Biochemist: A loop arginine stands out among the many acidic side chains at this site on an archaeal HTH iclR-type domain-containing protein. The binder is a nanobody, numbered sequentially rather than by an antibody scheme.

The target is: MEEKTSFRMVFGDSPIVKVIDFFLDNREFDYSLTDIAKNADIGWSTLHQFWANLVKLGIVTKTRRIGRAELYKLNLNSPLVKKLIDLDTSISKKLLMEELTKQQLKVSA

The starting nanobody is: QLQLVESGGGLVQAGGSMRLSCAASRNIKNLIVGWHRQAPGKQRELVAKIFGDVTYYADSVKGRFTISRDNTKNTVYLQMNSLKVEDTAVYYCAAFSPSTGQTYWGQGTQVTVSS

A model of the two together, with the target as the first chain:
């Protein structure tokens, strides 16, 4: 079974969640829409149903153009994105702390 | 299936440094990965863990050891500085999946700190 990210364990596997999750895990680089759809494992037409809203809300931002392809990146300057990152980190912290507690019980037994 | 292979162990003088690597057979970014150690005659103890951007260290190693990962190489590292004789142990890499509940262990690598 392929492991889910902690983000998708909480919010599920809808196409928009998969895209947001992809960007949360890949903050260092920019990507074309073709690469985003491919990496998030969603359809091209599905991505276009919500992509404009992500841009409008400033969750993703255009960085550069290569030929006719526009590249996008998670907008780290957005207060909304900063809160999203903090939430993602908090989920990961909770899961780590739960695993640490379980291991401590095994050692004590 | 996941295989974990530790490397980088060996003999080092007290006060020295050593870097352990834990190479995974597949992507480990969604796993809690960490290091445990077992000294002769003692119980296996947790050393450090990493999950996403979150790290945890046992009190005995805090400030001296640093856990990190490189997801492009499916590898987790343990940088051990200011080594003490008490750090002598077999070091094991372990991974846990919060989504599946599965745990995986490596075979271990010996670290020996001499005075």
């Amino acid at each position: 079974m392929e492991e889910k990210t902690s983000f998708r364990m909480v919010f599920g596997d809808s196409p928009i969640v998969k895209v947001i999750d992809f960007f949360l895990d890949n903050r260092e680089f920019d990507y074309s829409l073709t690469d985003i759809a491919k990496n998030a494992d969603i359809g091209w037409s599905t991505l276009h149903q919500f992509w404009a809203n992500l841009v409008k809300l400033g969750i993703v931002t255009k960085t550069r153009r290569i030929g006719r392809a526009e590249l996008y990146k998670l907008n780290l300057n957005s207060p909304l994105v900063k809160k999203l990152i903090d939430l993602d980190t908090s989920i990961s912290k909770k899961l780590l702390m739960e695993e640490l507690t379980k291991q401590q019980l095994k050692v004590s037994a | 299936q996941l295989q974990l292979v530790e490397s980088g162990g060996g003999l080092v003088q007290a006060g020295g440094s050593m870097r352990l690597s834990c190479a995974a057979s597949r992507n480990i970014k969604n796993l809690i990965v960490g290091w445990h150690r077992q000294a002769p005659g003692k119980q296996r103890e947790l050393v450090a863990k990493i999950f996403g951007d979150v790290t945890y260290y046992a009190d005995s190693v805090k400030g001296r050891f640093t856990i990190s990962r490189d997801n492009t190489k499916n590898t987790v590292y343990l940088q051990m500085n200011s080594l003490k004789v008490e750090d002598t142990a077999v070091y094991y890499c372990a991974a846990f999946s919060p989504s599946t509940g599965q745990t995986y262990w490596g075979q271990g690598t010996q670290v020996t700190v001499s005075s």

What do the outcomes rest on?

Structural biologist: The structures are model-generated, and every effect on binding is predicted by evaluating those interfaces, not measured. Each candidate is compared with the working design, the best so far. Edited residues always belong to the binder, and the partners they touch belong to the target.

Biochemist: In CDR2, D53 forms a salt bridge with that arginine, target R27, while V54 rests on S92, K93 and L96. What does D53R/V54F do?

Structural biologist: It is predicted to destabilize the complex. R53 puts a positive charge beside R27, and F54 loses S92. Turning attraction into repulsion is a likely cause, though the edits aren't separated.

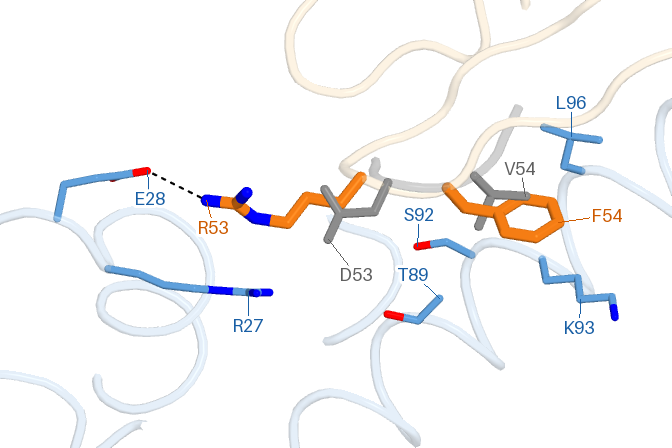
D53R/V54F near target R27, S92, K93 and L96, with old side chains gray, new ones orange and target residues blue. These views use one predicted model apiece and draw its polar contacts as dashes; some don't hold up in repeat predictions, and the text doesn't count them.

Biochemist: F51 touches S6, S92, L95 and L96; S99, in CDR3, touches M9 and hydrogen-bonds to the K4 backbone. What about F51Y/S99Y?

Structural biologist: Predicted stability is about unchanged, so the starting design stays. Y51 loses L96, and Y99 lies against K4 and M9 without the hydrogen bond.

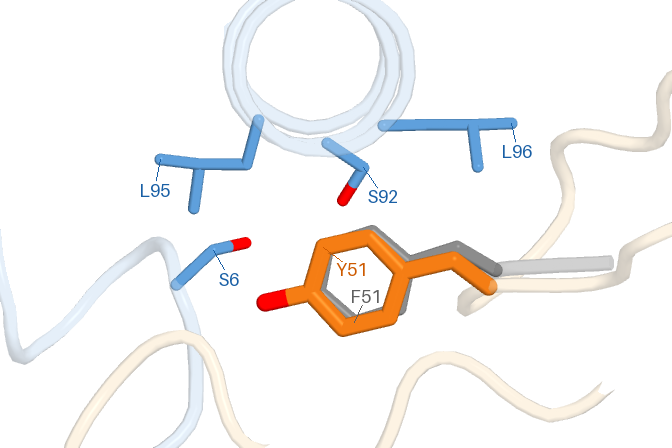
F51Y beside target S6, S92, L95 and L96.

Biochemist: K29 in CDR1 only grazes D25, and G52 in CDR2 has no consistent partner. How does K29R/G52R fare?

Structural biologist: This candidate is predicted to stabilize the complex and becomes the working design. R29 makes a salt bridge with D25, while R52 bridges D21 and D88. Long, positive side chains seem to suit this cluster of aspartates.

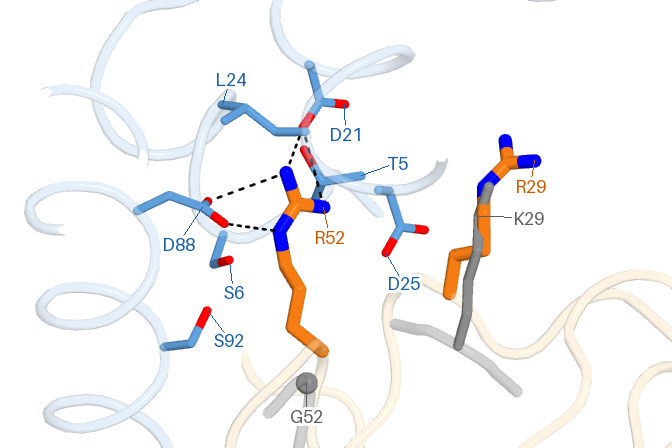
K29R/G52R with target D21, D25 and D88.

Biochemist: N30 in CDR1 lies along E3, K4 and T5, bonding to the E3 backbone. F51 now touches S6, S92 and L95. And N30F/F51Y?

Structural biologist: The pair is predicted to stabilize the complex, and both edits carry forward. F30 covers the same residues without the bond, while Y51 adds hydrogen bonds to S6, including its backbone. Either may help, although F51Y brought no net gain alongside S99Y.

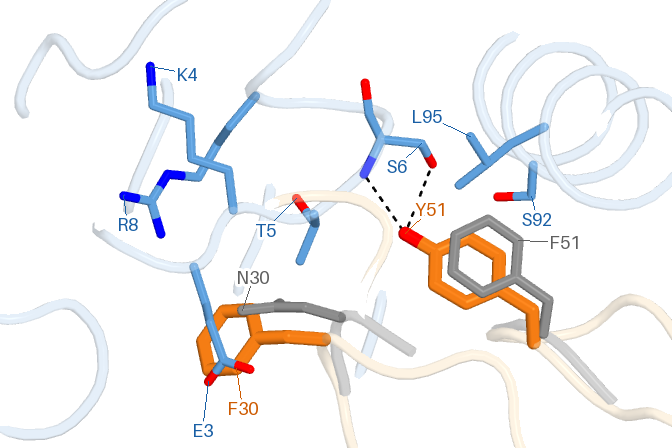
N30F/F51Y with target E3, K4, T5 and S6.

Biochemist: I32 in CDR1 meets target L96 and E99, and R52 now bridges D21, D25 and D88. What happens with I32F/R52N?

Structural biologist: It is predicted to destabilize the complex greatly. F32 adds L95, but N52 offers only hydrogen bonds to D88 and S92. Losing the salt bridges probably outweighs the added packing.

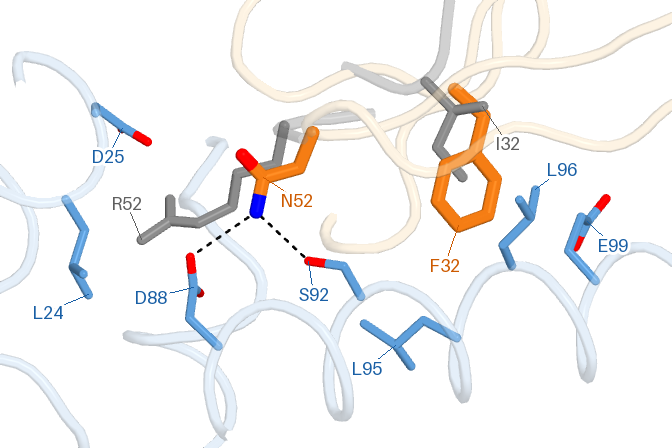
I32F/R52N near target D88, S92, L95 and E99.

Biochemist: R52K/V54F keeps a positive charge facing those aspartates and enlarges the valine on S92, K93 and L96. What follows?

Structural biologist: A large destabilization is predicted. K52 bridges only D88 and bonds to S92, while F54 trades L96 for T89. Lysine's single amino group may not replace arginine's broad guanidinium, though F54 could share the blame.

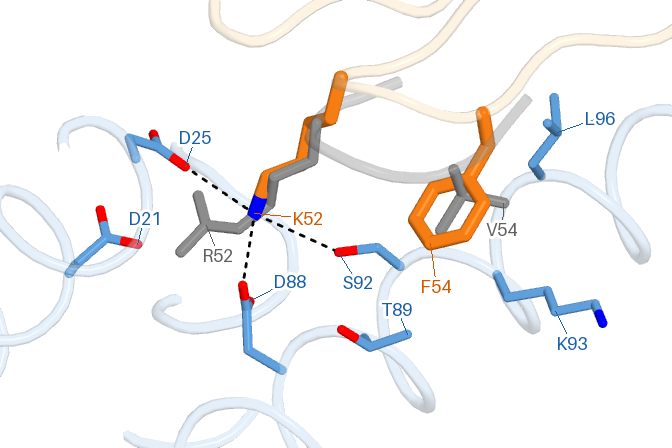
R52K/V54F with target D21, D25, D88 and K93.

Biochemist: In CDR3, binder F96 sits against target E99, and P98 against L95. What of F96R/P98I?

Structural biologist: Together they are predicted to stabilize the complex, so they join the working design. R96 pairs with E99, albeit near positive K102, and I98 reaches K4, T5, M9 and L95. Wider packing or the new charge pair could explain it. Meanwhile, binder R29 and R52 lose their D25 bridges, and R29 gains target F22 and the N39 backbone.

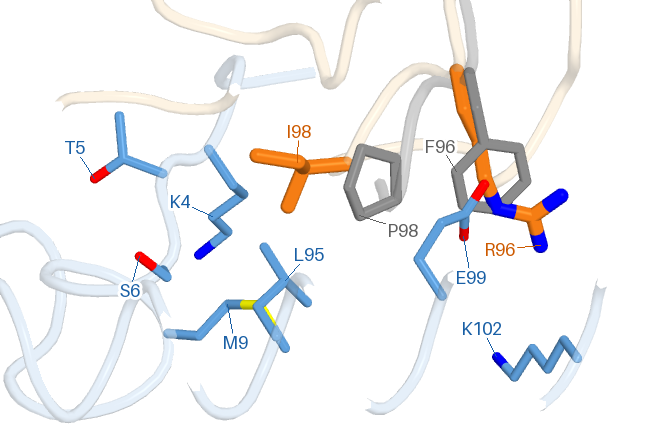
F96R/P98I among target K4, M9, L95, E99 and K102.

Biochemist: So R52 bridges D21 and D88, and I98 spans that patch around M9. How about R52T/I98L?

Structural biologist: That is predicted to destabilize the complex severely. T52 has just a hydrogen bond to S92, and L98 misses M9. The lost charge is probably the main cost.

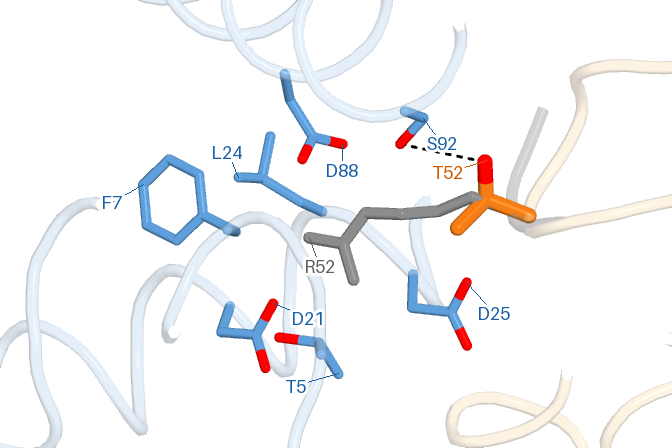
R52T beside target D21, D88 and S92.

Biochemist: I98T/S99R changes the same isoleucine and the serine bonded to the K4 backbone. What is the result?

Structural biologist: The complex is predicted to be destabilized. T98 takes over the bond to K4 but keeps only L95 for packing, and R99 touches M1. A small polar residue apparently covers this patch less well.

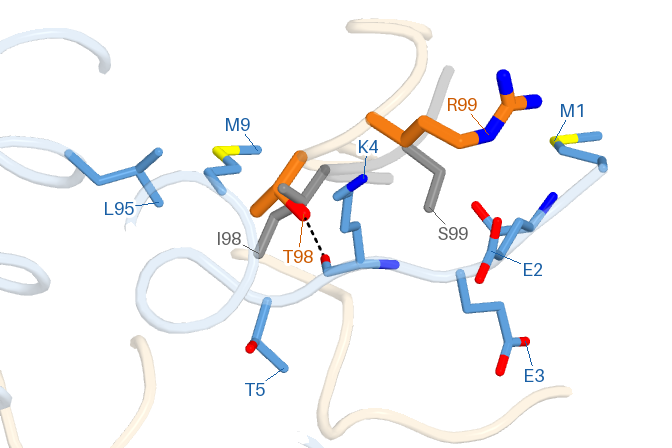
I98T/S99R with target M1, K4, M9 and L95.

Biochemist: Y51 bonds to S6 and leans on S92 and L95, next to R52 and its aspartates. What does Y51T/R52Y give?

Structural biologist: A strong predicted destabilization. T51 scarcely reaches the target, and Y52 hydrogen-bonds to T5 and D21 but cannot form salt bridges. Both the missing ring at 51 and the missing charge at 52 plausibly matter.

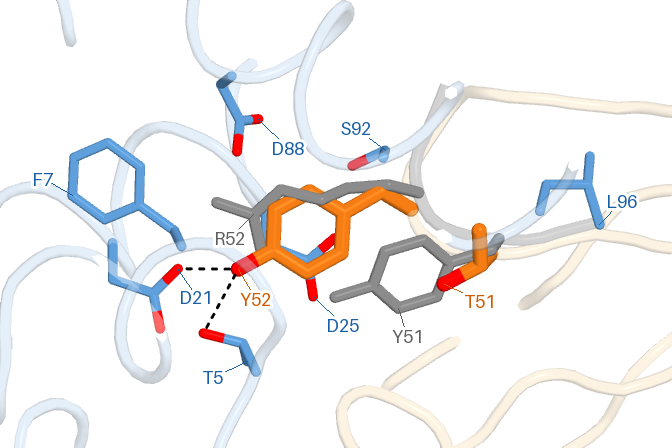
Y51T/R52Y near target T5, D21, D88 and S92.

Biochemist: L31 in CDR1 has no regular contact, while R96 pairs with E99 near K102. And L31F/R96L?

Structural biologist: The complex is predicted to be about as stable, so the working design stands. F31 brushes E3, and L96 of the binder still touches target E99. The bridge looks dispensable, perhaps because repulsion from K102 offsets it. That hints that P98I drove the earlier gain, without isolating it.

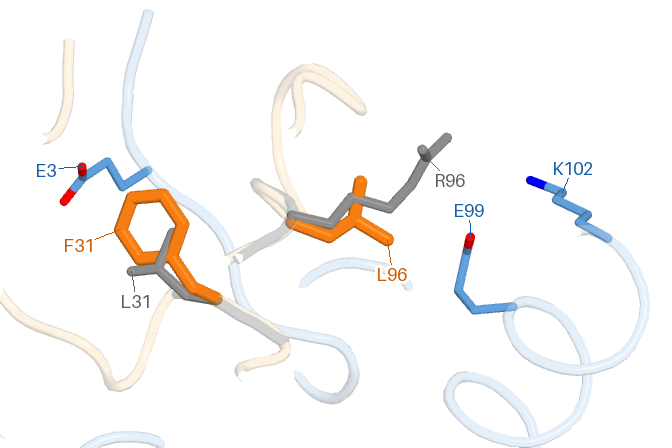
L31F/R96L with target E3, E99 and K102.

Biochemist: Take R52K/V54A, with the arginine on D21 and D88 and the valine on S92, K93 and L96. Where does that land?

Structural biologist: It is predicted to destabilize the complex. K52 keeps both bridges but loses arginine's hydrogen bond to the D21 backbone, and A54 no longer reaches S92. Charge alone may be insufficient, or the smaller alanine may cost packing.

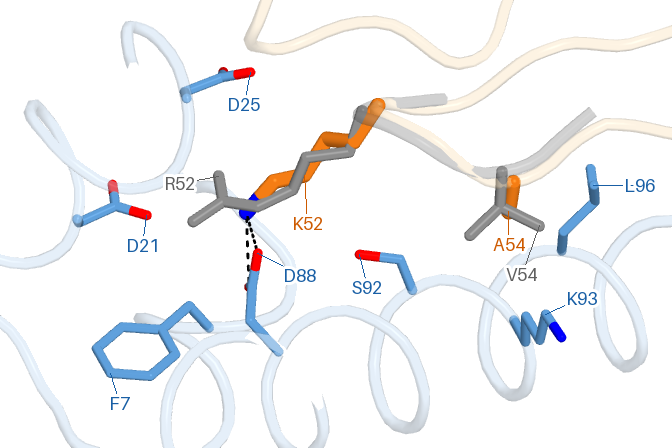
R52K/V54A beside target D21, D88, S92 and L96.

Biochemist: D53 bridges R27 and bonds to T89, though near negative D88, and Y51 bonds to S6. What about Y51L/D53I?

Structural biologist: Destabilization is the prediction. L51 preserves the packing without the hydrogen bonds, and I53 hardly meets R27 or T89. These polar partners seem to want more than hydrocarbon.

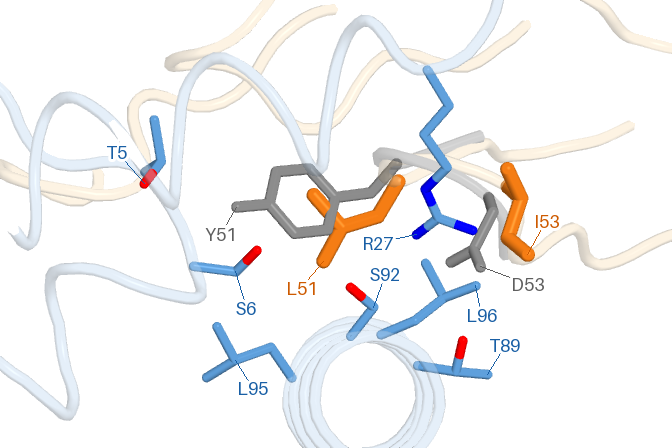
Y51L/D53I with target S6, R27 and T89.

Biochemist: K49 in CDR2 bridges E99, bonds to Q103 and lies against L96 and L100. Binder S99 holds the K4 backbone. How does K49R/S99V do?

Structural biologist: This pair is predicted to destabilize the complex. R49 keeps Q103 but loses E99, and V99 touches E2 and K4 without the bond. Since S99Y lost that bond with no net penalty, the missing bridge is the likelier cause.

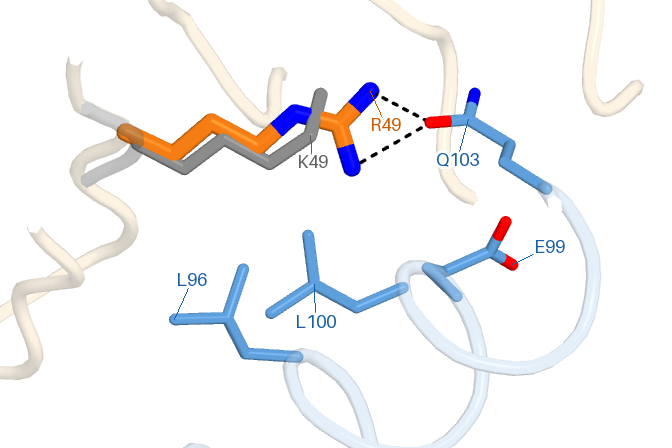
K49R near target L96, E99, L100 and Q103.

Biochemist: F30 covers E3, K4 and T5, and D53 holds R27 and T89. What comes of F30H/D53L?

Structural biologist: The complex is predicted to be greatly destabilized. H30 engages only E3, with a hydrogen bond, and L53 merely rests on R27. Reduced packing and lost polar pairing probably add up.

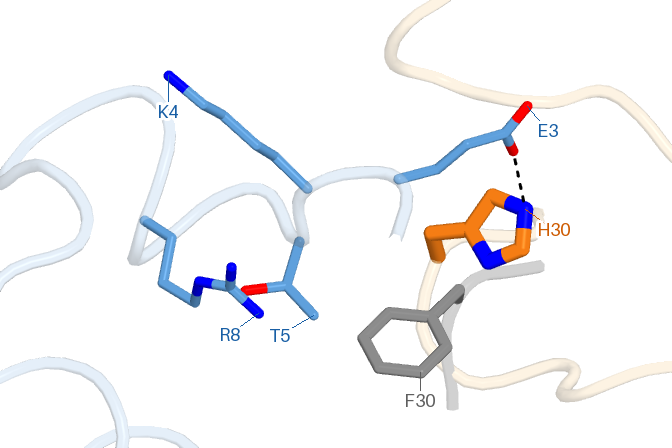
F30H beside target E3, K4 and T5.

Biochemist: R29 contacts D21, F22 and the N39 backbone, near positive R8, while F30 lies along E3 to T5. What if R29K/F30N restores the starting residues?

Structural biologist: Reverting is predicted to destabilize the complex. K29 only skims T5 and D25, and N30 touches E3 and K4 but not T5. The larger residues appear useful, though their shares are unresolved.

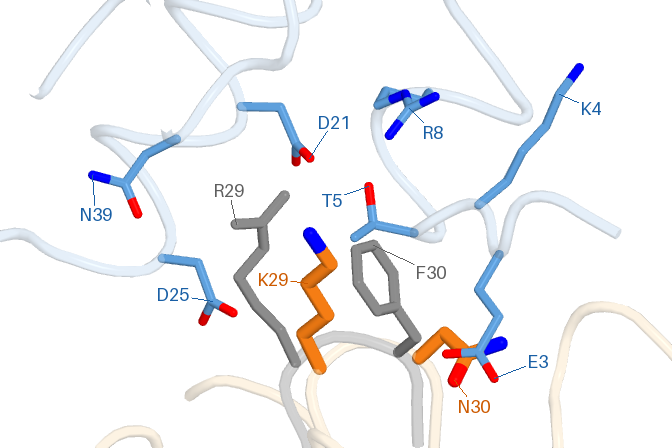
R29K/F30N with target E3, T5, D21 and N39.

Biochemist: K49R/T55L changes the lysine bridging E99 and a CDR2 threonine that just grazes target L96. What then?

Structural biologist: It is predicted to destabilize the complex. R49 loses E99 and L100, and L55 finds no lasting partner. Both candidates carrying K49R lose the bridge, suggesting that lysine fits this spot better.

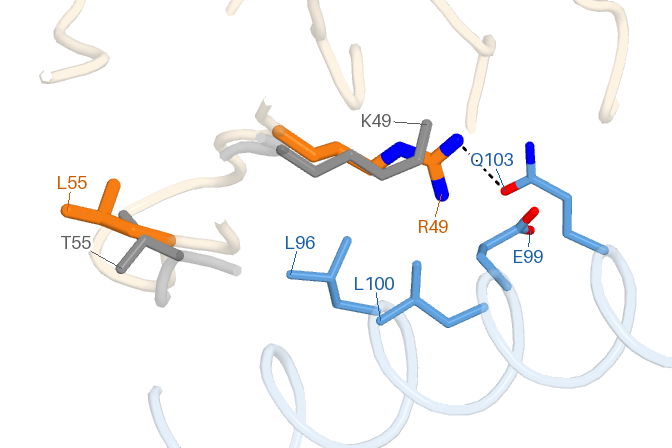
K49R/T55L near target L96, E99 and L100.

Biochemist: R52 holds D21 and D88, and I98 touches K4, T5, M9 and L95. How does R52K/I98L compare?

Structural biologist: These edits are predicted to destabilize the complex. K52 retains both bridges but loses the D21 backbone bond and packing on D88 and S92, and L98 again misses M9. Shape seems to matter even when charge and hydrophobicity are preserved.

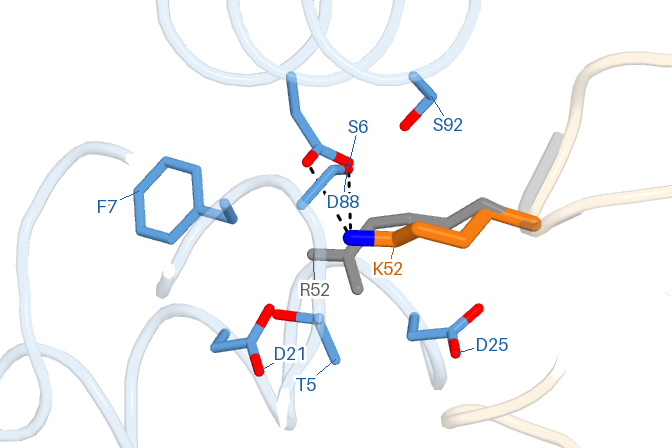
R52K among target D21, D25, D88 and S92.

Biochemist: And Y51P/R52L, replacing the tyrosine on S6 and the arginine among the aspartates?

Structural biologist: It is predicted to destabilize the complex sharply. The binder cannot be placed reliably, so no new contacts explain the result. Removing both polar groups may be responsible, and proline could distort CDR2.

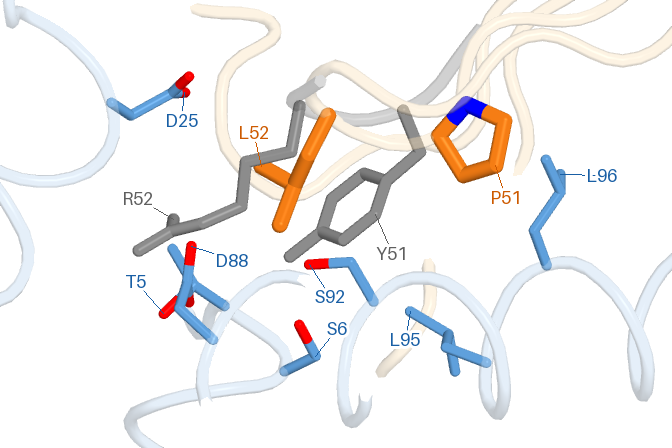
Y51P/R52L laid onto the working design's pose, near target S6, D25, D88 and S92.

Biochemist: Which design comes out best overall?

Structural biologist: The one carrying K29R/N30F/F51Y/G52R/F96R/P98I. Its complex is predicted to be far more stable than the starting one, and its interface is modelled with confidence.

Its sequence is: QLQLVESGGGLVQAGGSMRLSCAASRNIRFLIVGWHRQAPGKQRELVAKIYRDVTYYADSVKGRFTISRDNTKNTVYLQMNSLKVEDTAVYYCAARSISTGQTYWGQGTQVTVSS

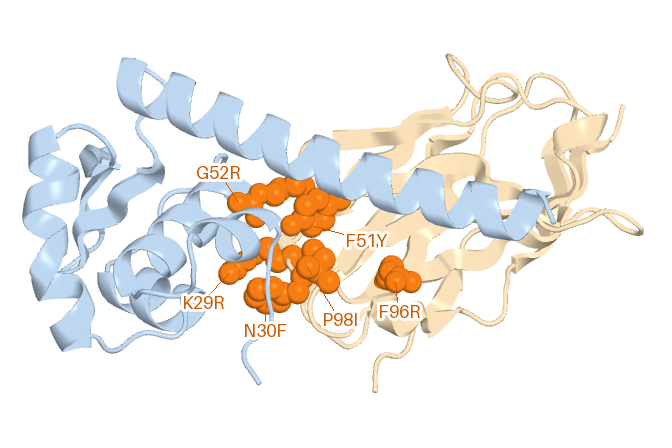
The whole final complex, with the target pale blue, the binder pale orange and side chains that differ from the start as orange spheres.

Biochemist: What does this target want from a binder?

Structural biologist: The edits came in pairs, so individual roles are inferred. Most consistently, the predictions favor arginine at binder position 52, facing target D21 and D88. Every candidate replacing it loses ground, even with lysine. Around it they favor tyrosine at 51 to pack and bond with S6, aspartate at 53 for R27 and T89, valine at 54, and lysine at 49 for E99.

Beyond CDR2, they favor arginine at 29 near D21 and F22, phenylalanine at 30 along E3 to T5, and isoleucine at 98 reaching M9 and L95. Binder positions 31 and 96 look more tolerant. The predictions argue against a neutral residue at 52, a positive or hydrophobic one at 53, and assuming that similar side chains are interchangeable at 49, 52 or 98.